Fitting a minibinder to a glycolipid-binding domain

The starting design is a 64-residue helical minibinder that rests its second and third helices against strands and nearby loops of its target, a glycolipid-binding domain-containing protein from Sulfobacillus thermosulfidooxidans.

Target sequence: MYTVLWSSFDGAQKEYCLVKDDPVLGLRGQIISSGTADNPEPLWVSYEVECFENGMTRLVKVFSRGAEGQGHTLHLTHYPNGPWFANSQLLPDCDGLDDVDLGITPSTNMLAIRRLDLALEQSRDISVLWIRFPDLHIEILRQRYTSIGTYTYRYESLNSGYQADLVLSPLGIITQYGNLWTGRIWPDFPHS

Starting design: MNMDGLSEEDKKRVRELIQNMKDNPEDFNDSHAQIILILYQKSGMSVDQVMEEALKLRDEVLSS

Predicted starting complex, target first:
């Protein structure tokens, strides 16, 4: 169990995420944004992700709140190889999707990378439930992951053509997400 | 915890939330998130400063 601190390169966003791997992989994160060019409104996000033992996403809870007290809540649940429910409503056409992408954070990309367990130069295409911020609407996002080095992966959005190289630590945390985020273990000082 | 820039009413609310983090483990994350929001909206601190204070508070409460 450890805490990851992510910061955006523009300095507008900060995140901490508790990463758990007992009994299963899980994430609990808090995000503050002062606003970006793409999302100029200040935003606070609280989230939880829990996996099945096989690394597929079982549960996602997300709360977001903007500057005027506008809040959104999403509760996703997943049956293995079966349906997804959003706020207790069946999501059509999502059977067999295994992963979720929280669009405001690199944290969920770590889960997909661990589950895919790619050999060097191996690529895999997946479709995921993409949670868009600030309103938490859901889209299907097609992604390609390629292992390009010992702790380096190429991420591609097949919907948009966006591409970023992801650098992971030996602990499997993302320490760099293209030109968007940097990450490190908290606290920074060398007692580890 | 640095609460400079908060009104006395907001400081009182933060202290109540800190006490709730200590007393009610089931409310820990929600109370911590409310403190973060208060600091961010009302203290005048930068995003970096708010997150640093939030992590220090979390670690202090967990170590007590």
């Amino acid at each position: 169990m450890y805490t990851v601190l992510w910061s955006s390169f523009d300095g507008a966003q900060k995140e901490y995420c508790l990463v758990k791997d007992d009994p299963v992989l899980g994430l609990r994160g808090q995000i503050i944004s002062s606003g970006t060019a793409d999302n100029p409104e200040p935003l606070w996000v609280s989230y939880e992700v829990e996996c099945f033992e096989n690394g597929m996403t079982r549960l996602v809870k997300v709360f977001s709140r903007g500057a005027e007290g506008q809040g959104h809540t999403l509760h996703l649940t997943h049956y293995p190889n079966g349906p997804w429910f959003a706020n207790s409503q069946l999501l059509p056409d999502c059977d067999g999707l295994d992963d979720v992408d929280l669009g405001i954070t690199p944290s969920t990309n770590m889960l997909a990378i661990r589950r895919l367990d790619l050999a060097l130069e191996q690529s895999r295409d997946i479709s995921v439930l993409w949670i868009r911020f600030p309103d938490l609407h859901i889209e299907i996002l097609r992604q390609r992951y390629t292992s390009i080095g010992t702790y380096t992966y190429r991420y591609e959005s097949l919907n948009s053509g966006y591409q970023a190289d992801l650098v992971l630590s030996p602990l499997g945390i993302i320490t760099q997400y293209g030109n968007l985020w940097t990450g490190r273990i908290w606290p920074d000082f060398p007692h580890s | 915890m640095n609460m400079d820039g908060l009104s006395e009413e907001d400081k009182k609310r933060v202290r109540e939330l800190i006490q709730n983090m200590k007393d009610n483990p089931e409310d820990f994350n929600d109370s911590h998130a409310q403190i973060i929001l208060i600091l961010y909206q009302k203290s005048g601190m930068s995003v970096d400063q708010v997150m640093e204070e939030a992590l220090k508070l979390r670690d202090e409460v967990l170590s007590s």

From binder helix 2, Ile36 and Tyr40 lie against target Ile32, Ala33 meets target Trp44, and Leu37 meets target Arg65. From helix 3, Met51 spans target Lys14, Glu15, Tyr16 and Ile32, while Asp48 forms a salt bridge with that lysine. Every structure and outcome here is computed, and none is confirmed by experiment. Each round makes substitutions in the binder and compares the result with the working design, the best so far.

1. The short version for Tyr40→Leu: likely much better binding. The tyrosine contacts target Ile32 and Pro42 and hydrogen-bonds to the backbone of target Ser33; the leucine lies against target Ile32 and Ser34. The binder repositions, its His32 leaving target Tyr16 and its Asn29 and Asp30 reaching target Phe63. A smaller hydrophobic side chain may let the helix settle more favorably. Leu40 is carried forward.

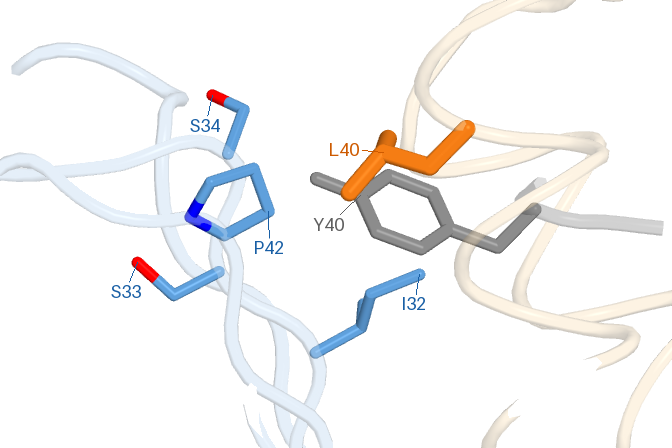
Tyr40→Leu, with the old side chain gray, the new one orange, and target Ile32, Ser33, Ser34 and Pro42 blue. In every panel, a dashed line is a polar contact in that particular model; some don't hold up in repeat predictions, and the text doesn't count them.

2. Against the working design, Met51→Trp is predicted to leave a much poorer binder. The methionine nestles among target Lys14, Tyr16, Gln30, Ile31, Ile32 and Trp44, whereas the variant has no reliable placement. A rigid indole is probably too large for this space.

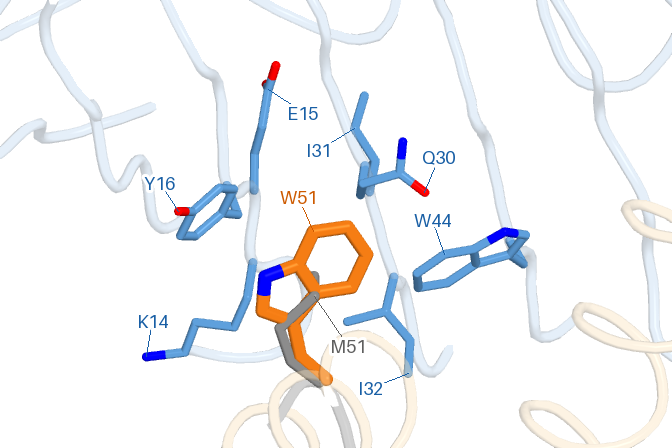
Met51→Trp, with the variant laid onto the earlier pose, among target Lys14, Tyr16, Ile32 and Trp44.

3. Leu55→Ala likely loses heavily on binding. The leucine covers target Tyr16 and Gln30, and with alanine the model cannot dock the binder convincingly. A methyl group presumably falls short of the tyrosine ring.

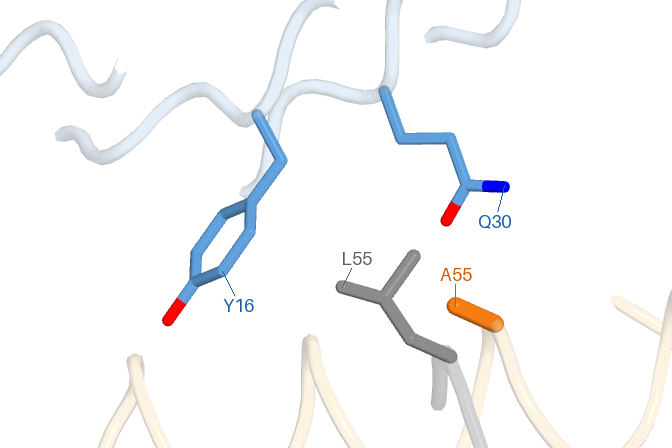
Leu55→Ala beside target Tyr16 and Gln30.

4. The predicted change in binding for Asn20→Asp/Asn29→Asp is an increase. Binder position 20 makes no consistent contact in either form, and position 29 touches target Phe63 in both, so the contacts do not explain the gain. Added negative charge may suit the nearby target Arg65, but neither substitution can be credited alone. Both are kept.

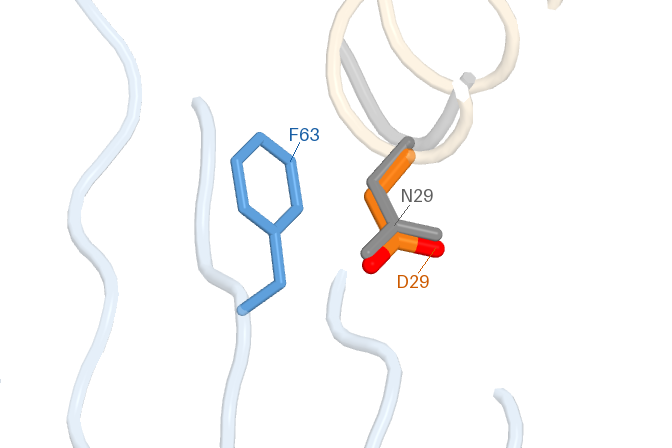
Asn29→Asp beside target Phe63.

5. Given Asp30→Ser/Ile36→Phe, the binder will likely bind much worse. Serine touches target Trp44, giving up the aspartate's contact with target Phe63 and its salt bridge to target Arg65. Phenylalanine keeps target Ile32 but trades Trp44 for Tyr16, and the binder moves. The lost charge, the added bulk or both could be responsible.

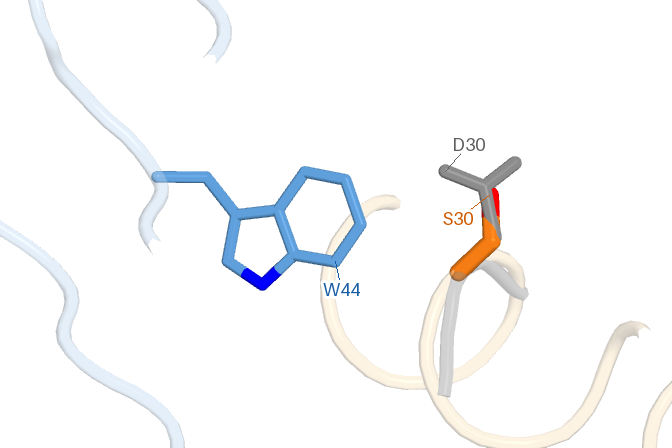
Asp30→Ser near target Trp44, with the old binder laid onto the new pose.

6. For the binder carrying Gln41→Val, predicted association is strongly disfavored. Glutamine rests on target Pro42; valine instead meets target Lys14 in an altered pose, and binder Val47 loses that lysine. Valine branches close to the backbone and suits helices poorly, which may unsettle this end of helix 2.

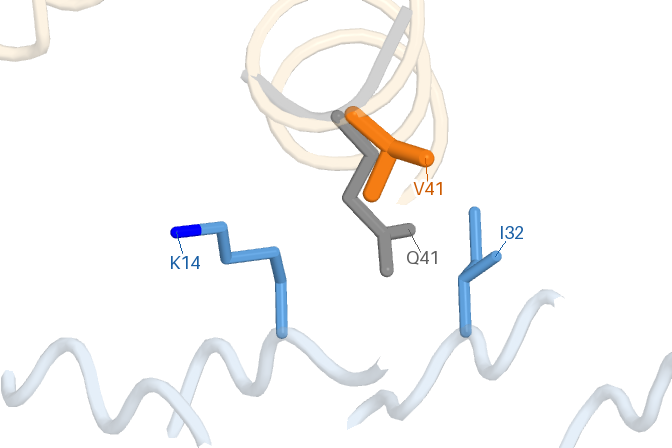
Gln41→Val near target Lys14 and Ile32, with the old binder laid onto the new pose.

7. In short, Asp29→Ala/Ala54→Glu likely leaves binding about the same. Binder position 29 still touches target Phe63, and Glu54 keeps the alanine's contact with target Trp44 while adding a hydrogen bond to target Tyr16. Both substitutions may be tolerated, or their effects may cancel. Neither is kept.

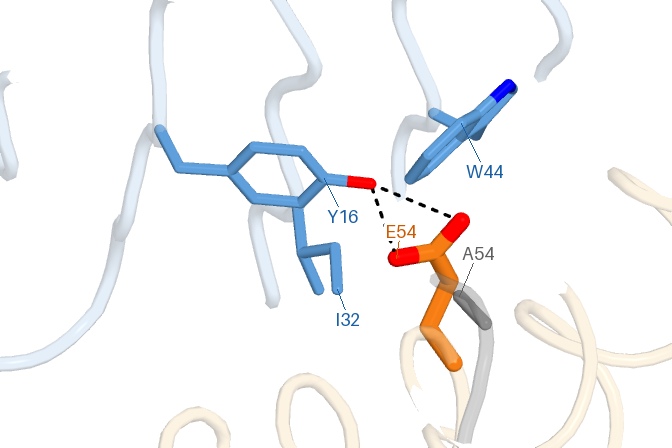
Ala54→Glu among target Tyr16, Ile32 and Trp44.

8. Ile36→Tyr is predicted to make a far poorer binder than the working design. Isoleucine touches target Ile32 and Trp44, while tyrosine retains only the tryptophan, which binder Met51 now loses. Together with round 5, this suggests that an aromatic ring crowds the site.

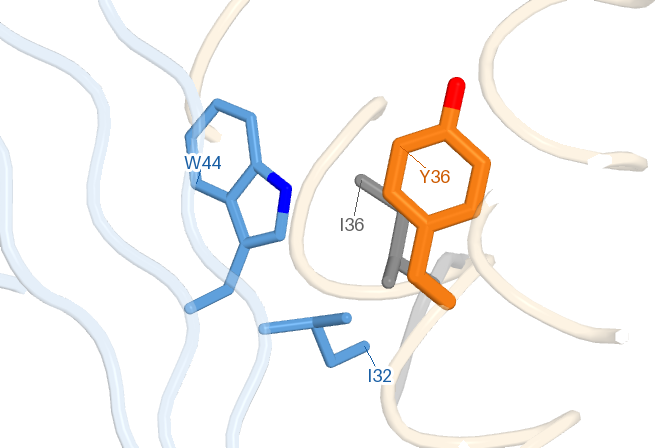
Ile36→Tyr beside target Ile32 and Trp44.

9. Against the working design, Gln34→Asn/Ala54→His likely loses on binding. Asn34 hydrogen-bonds to target Arg65, which the glutamine simply touches, and His54 adds target Gln30 to the existing Trp44 contact. However, binder Asp30 loses its salt bridge to that arginine. The new contacts may not repay this loss, and either substitution could be the cause.

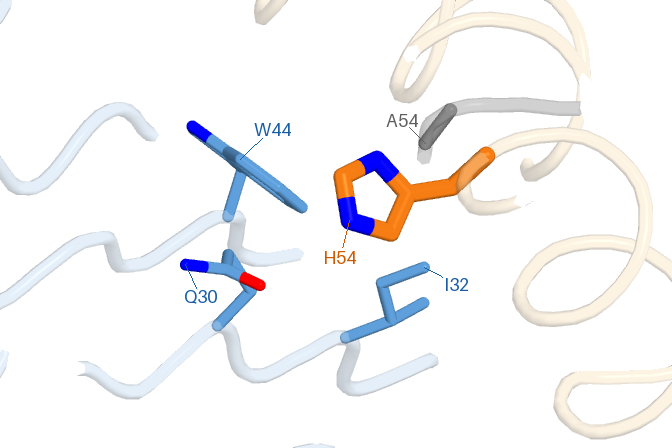
Ala54→His among target Gln30, Ile32 and Trp44.

10. For Ile36→Ala, the computed change in binding is an increase. Alanine gives up target Ile32 but stays on target Trp44. Binder Leu37 now reaches that tryptophan, and binder Val47 reaches target Ala12 and Gln13. The same gains appear with tyrosine in round 8, so they cannot be the whole explanation; more plausibly, the small side chain relieves crowding. Ala36 joins the working design.

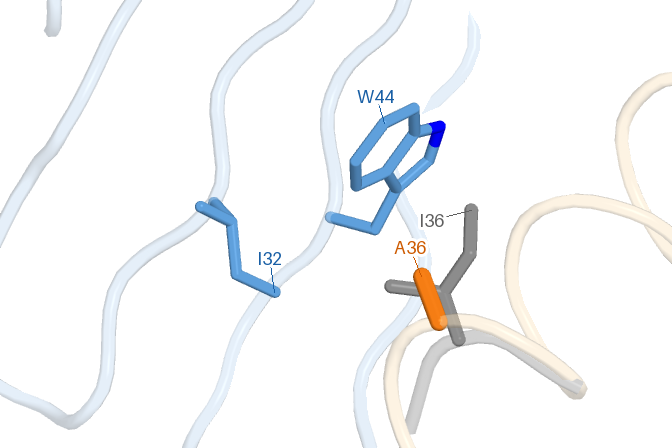
Ile36→Ala beside target Ile32 and Trp44.

11. If the binder is given Gln41→Arg, it will likely bind about as well as before. Arginine leaves target Pro42 for target Ala67 and a salt bridge with target Glu68. Meanwhile, binder Arg58 loses its hydrogen bond to target Gln30 and approaches the like-charged target Arg28, perhaps offsetting any benefit. Gln41 stays.

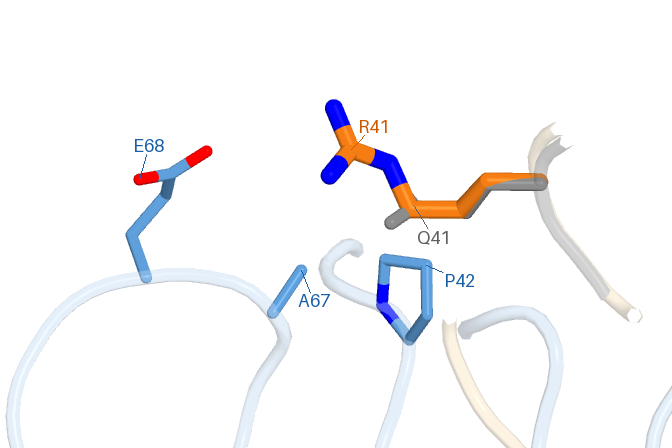
Gln41→Arg near target Pro42, Ala67 and Glu68.

12. With Met51→Leu/Arg58→Ile, predicted association is on par with the working design. Leucine occupies nearly the same site as methionine, exchanging target Ile31 for Glu15. Isoleucine drops the arginine's hydrogen bond to target Gln30 and finds no lasting partner. Barring compensation, a similarly sized hydrophobic residue suffices at 51 and that bond is dispensable. The pair is not adopted.

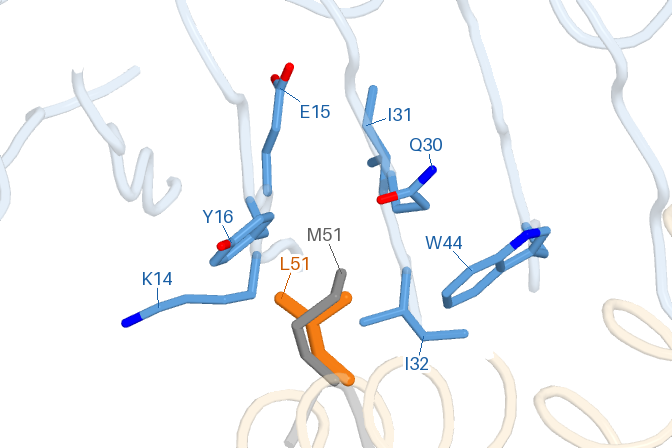
Met51→Leu among target Lys14, Glu15, Tyr16, Gln30, Ile31, Ile32 and Trp44.

13. The short version for Asp30→Lys/Leu37→Thr: likely much worse binding. The aspartate pairs with target Arg65, and the leucine fits among target Pro42, Leu43, Trp44, Arg65 and Gly66. The variant yields no trustworthy complex. Lysine could repel the arginine and threonine could underfill the leucine's site, but their effects cannot be separated.

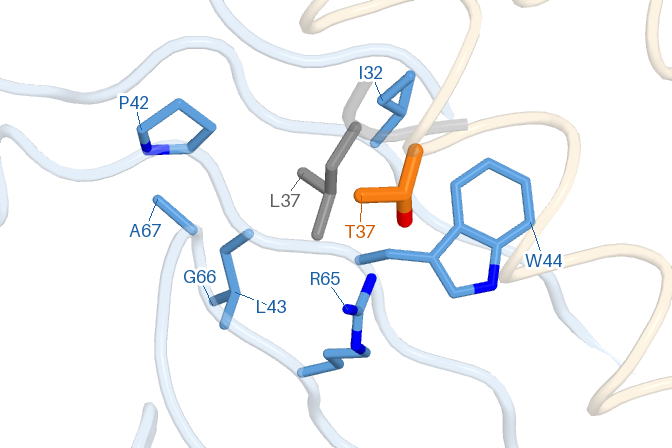
Leu37→Thr with target Pro42, Leu43, Trp44, Arg65 and Gly66.

14. Leu37→Glu is predicted to leave a much poorer binder. Glutamate forms a salt bridge with target Arg65 but surrenders the leucine's packing from target Pro42 to Gly66. An ion pair seems a poor substitute for nonpolar contact here.

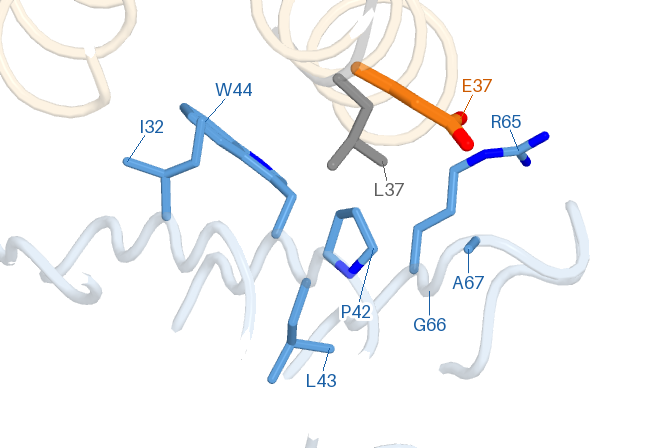
Leu37→Glu with target Pro42, Leu43, Trp44, Arg65 and Gly66.

15. Ala33→Thr likely loses on binding by a wide margin. Threonine keeps the alanine's contacts with target Trp44 and Arg65 and adds Phe63, but binder Val47 loses target Ile32 and binder Met51 loses target Tyr16. Even modest bulk here may lever helix 3 out of place.

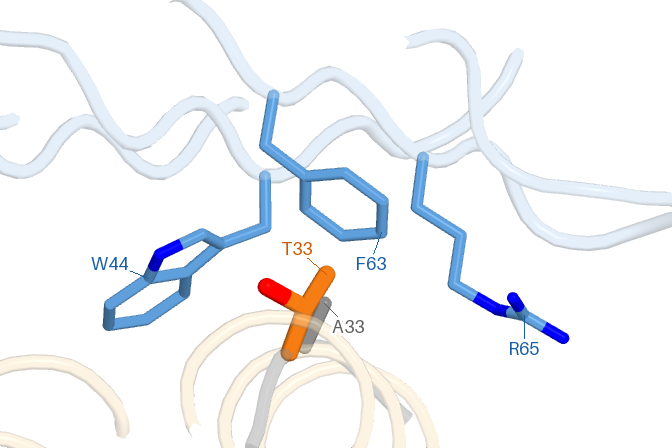
Ala33→Thr among target Trp44, Phe63 and Arg65.

16. The expected change in binding for Leu37→Trp is a large decrease. Tryptophan retains target Pro42, Leu43 and Gly66 and reaches Ala67, but loses the leucine's contacts with target Trp44 and Arg65. Binder Ala33 also loses that arginine. Hydrophobicity alone appears insufficient; the side chain must also match the site's shape.

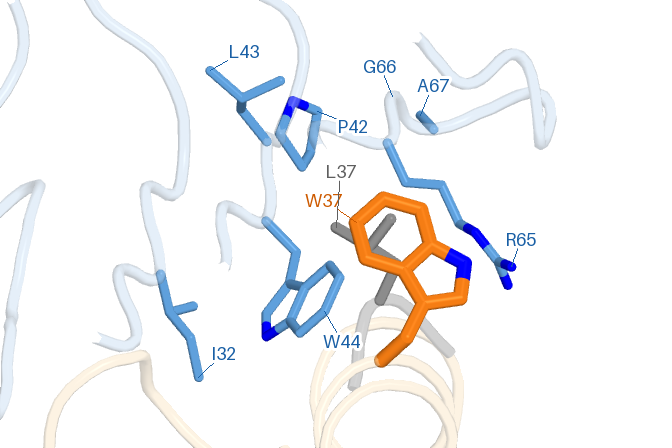
Leu37→Trp with target Pro42, Leu43, Trp44, Arg65, Gly66 and Ala67.

17. Given Ala33→Glu, the binder will likely bind far worse. Glutamate touches target Trp44 and Phe63 but loses the alanine's contact with target Arg65, forming no salt bridge to it. Binder Asp29 and Asp30 both leave the phenylalanine. As with threonine, there seems to be too little room.

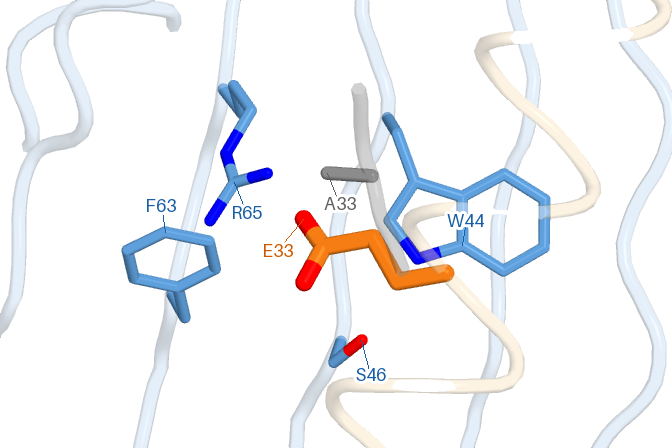
Ala33→Glu among target Trp44, Ser46, Phe63 and Arg65.

The best design overall comes from round 10 and carries Asn20→Asp/Asn29→Asp/Ile36→Ala/Tyr40→Leu. Its interface is modelled with confidence, and it is predicted to bind far better than the start.

Final design: MNMDGLSEEDKKRVRELIQDMKDNPEDFDDSHAQIALILLQKSGMSVDQVMEEALKLRDEVLSS

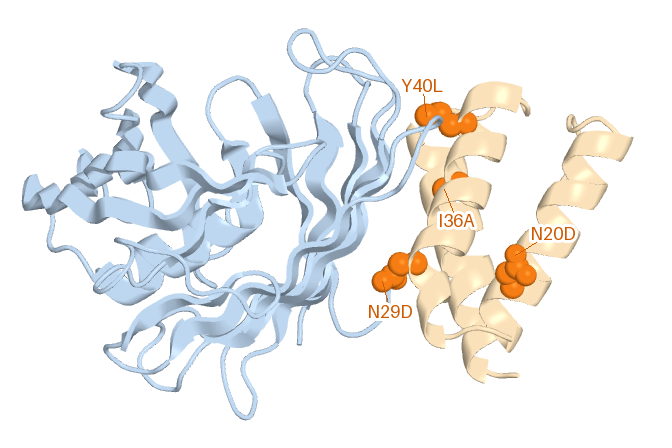
The whole final complex, with the target pale blue, the binder pale orange, and side chains that differ from the start as orange spheres.

What does this target want from a binder? The predictions favor small side chains against target Trp44, with alanine at binder positions 33 and 36. Around these they favor medium-sized hydrophobic residues: Leu37 between target Pro42 and Arg65, Leu40 on target Ile32, methionine or probably leucine at 51, and Leu55 on target Tyr16. Binder Asp30 and Asp48 supply salt bridges to target Arg65 and Lys14, although neither is tested alone. Binder position 41 accepts the long, polar glutamine or arginine.

The predictions argue against aromatic rings at binder positions 36, 37, 40 and 51, threonine or glutamate at 33 and 37, valine at 41, and alanine at 55. On this surface, a close fit appears to matter more than an extra hydrogen bond or salt bridge.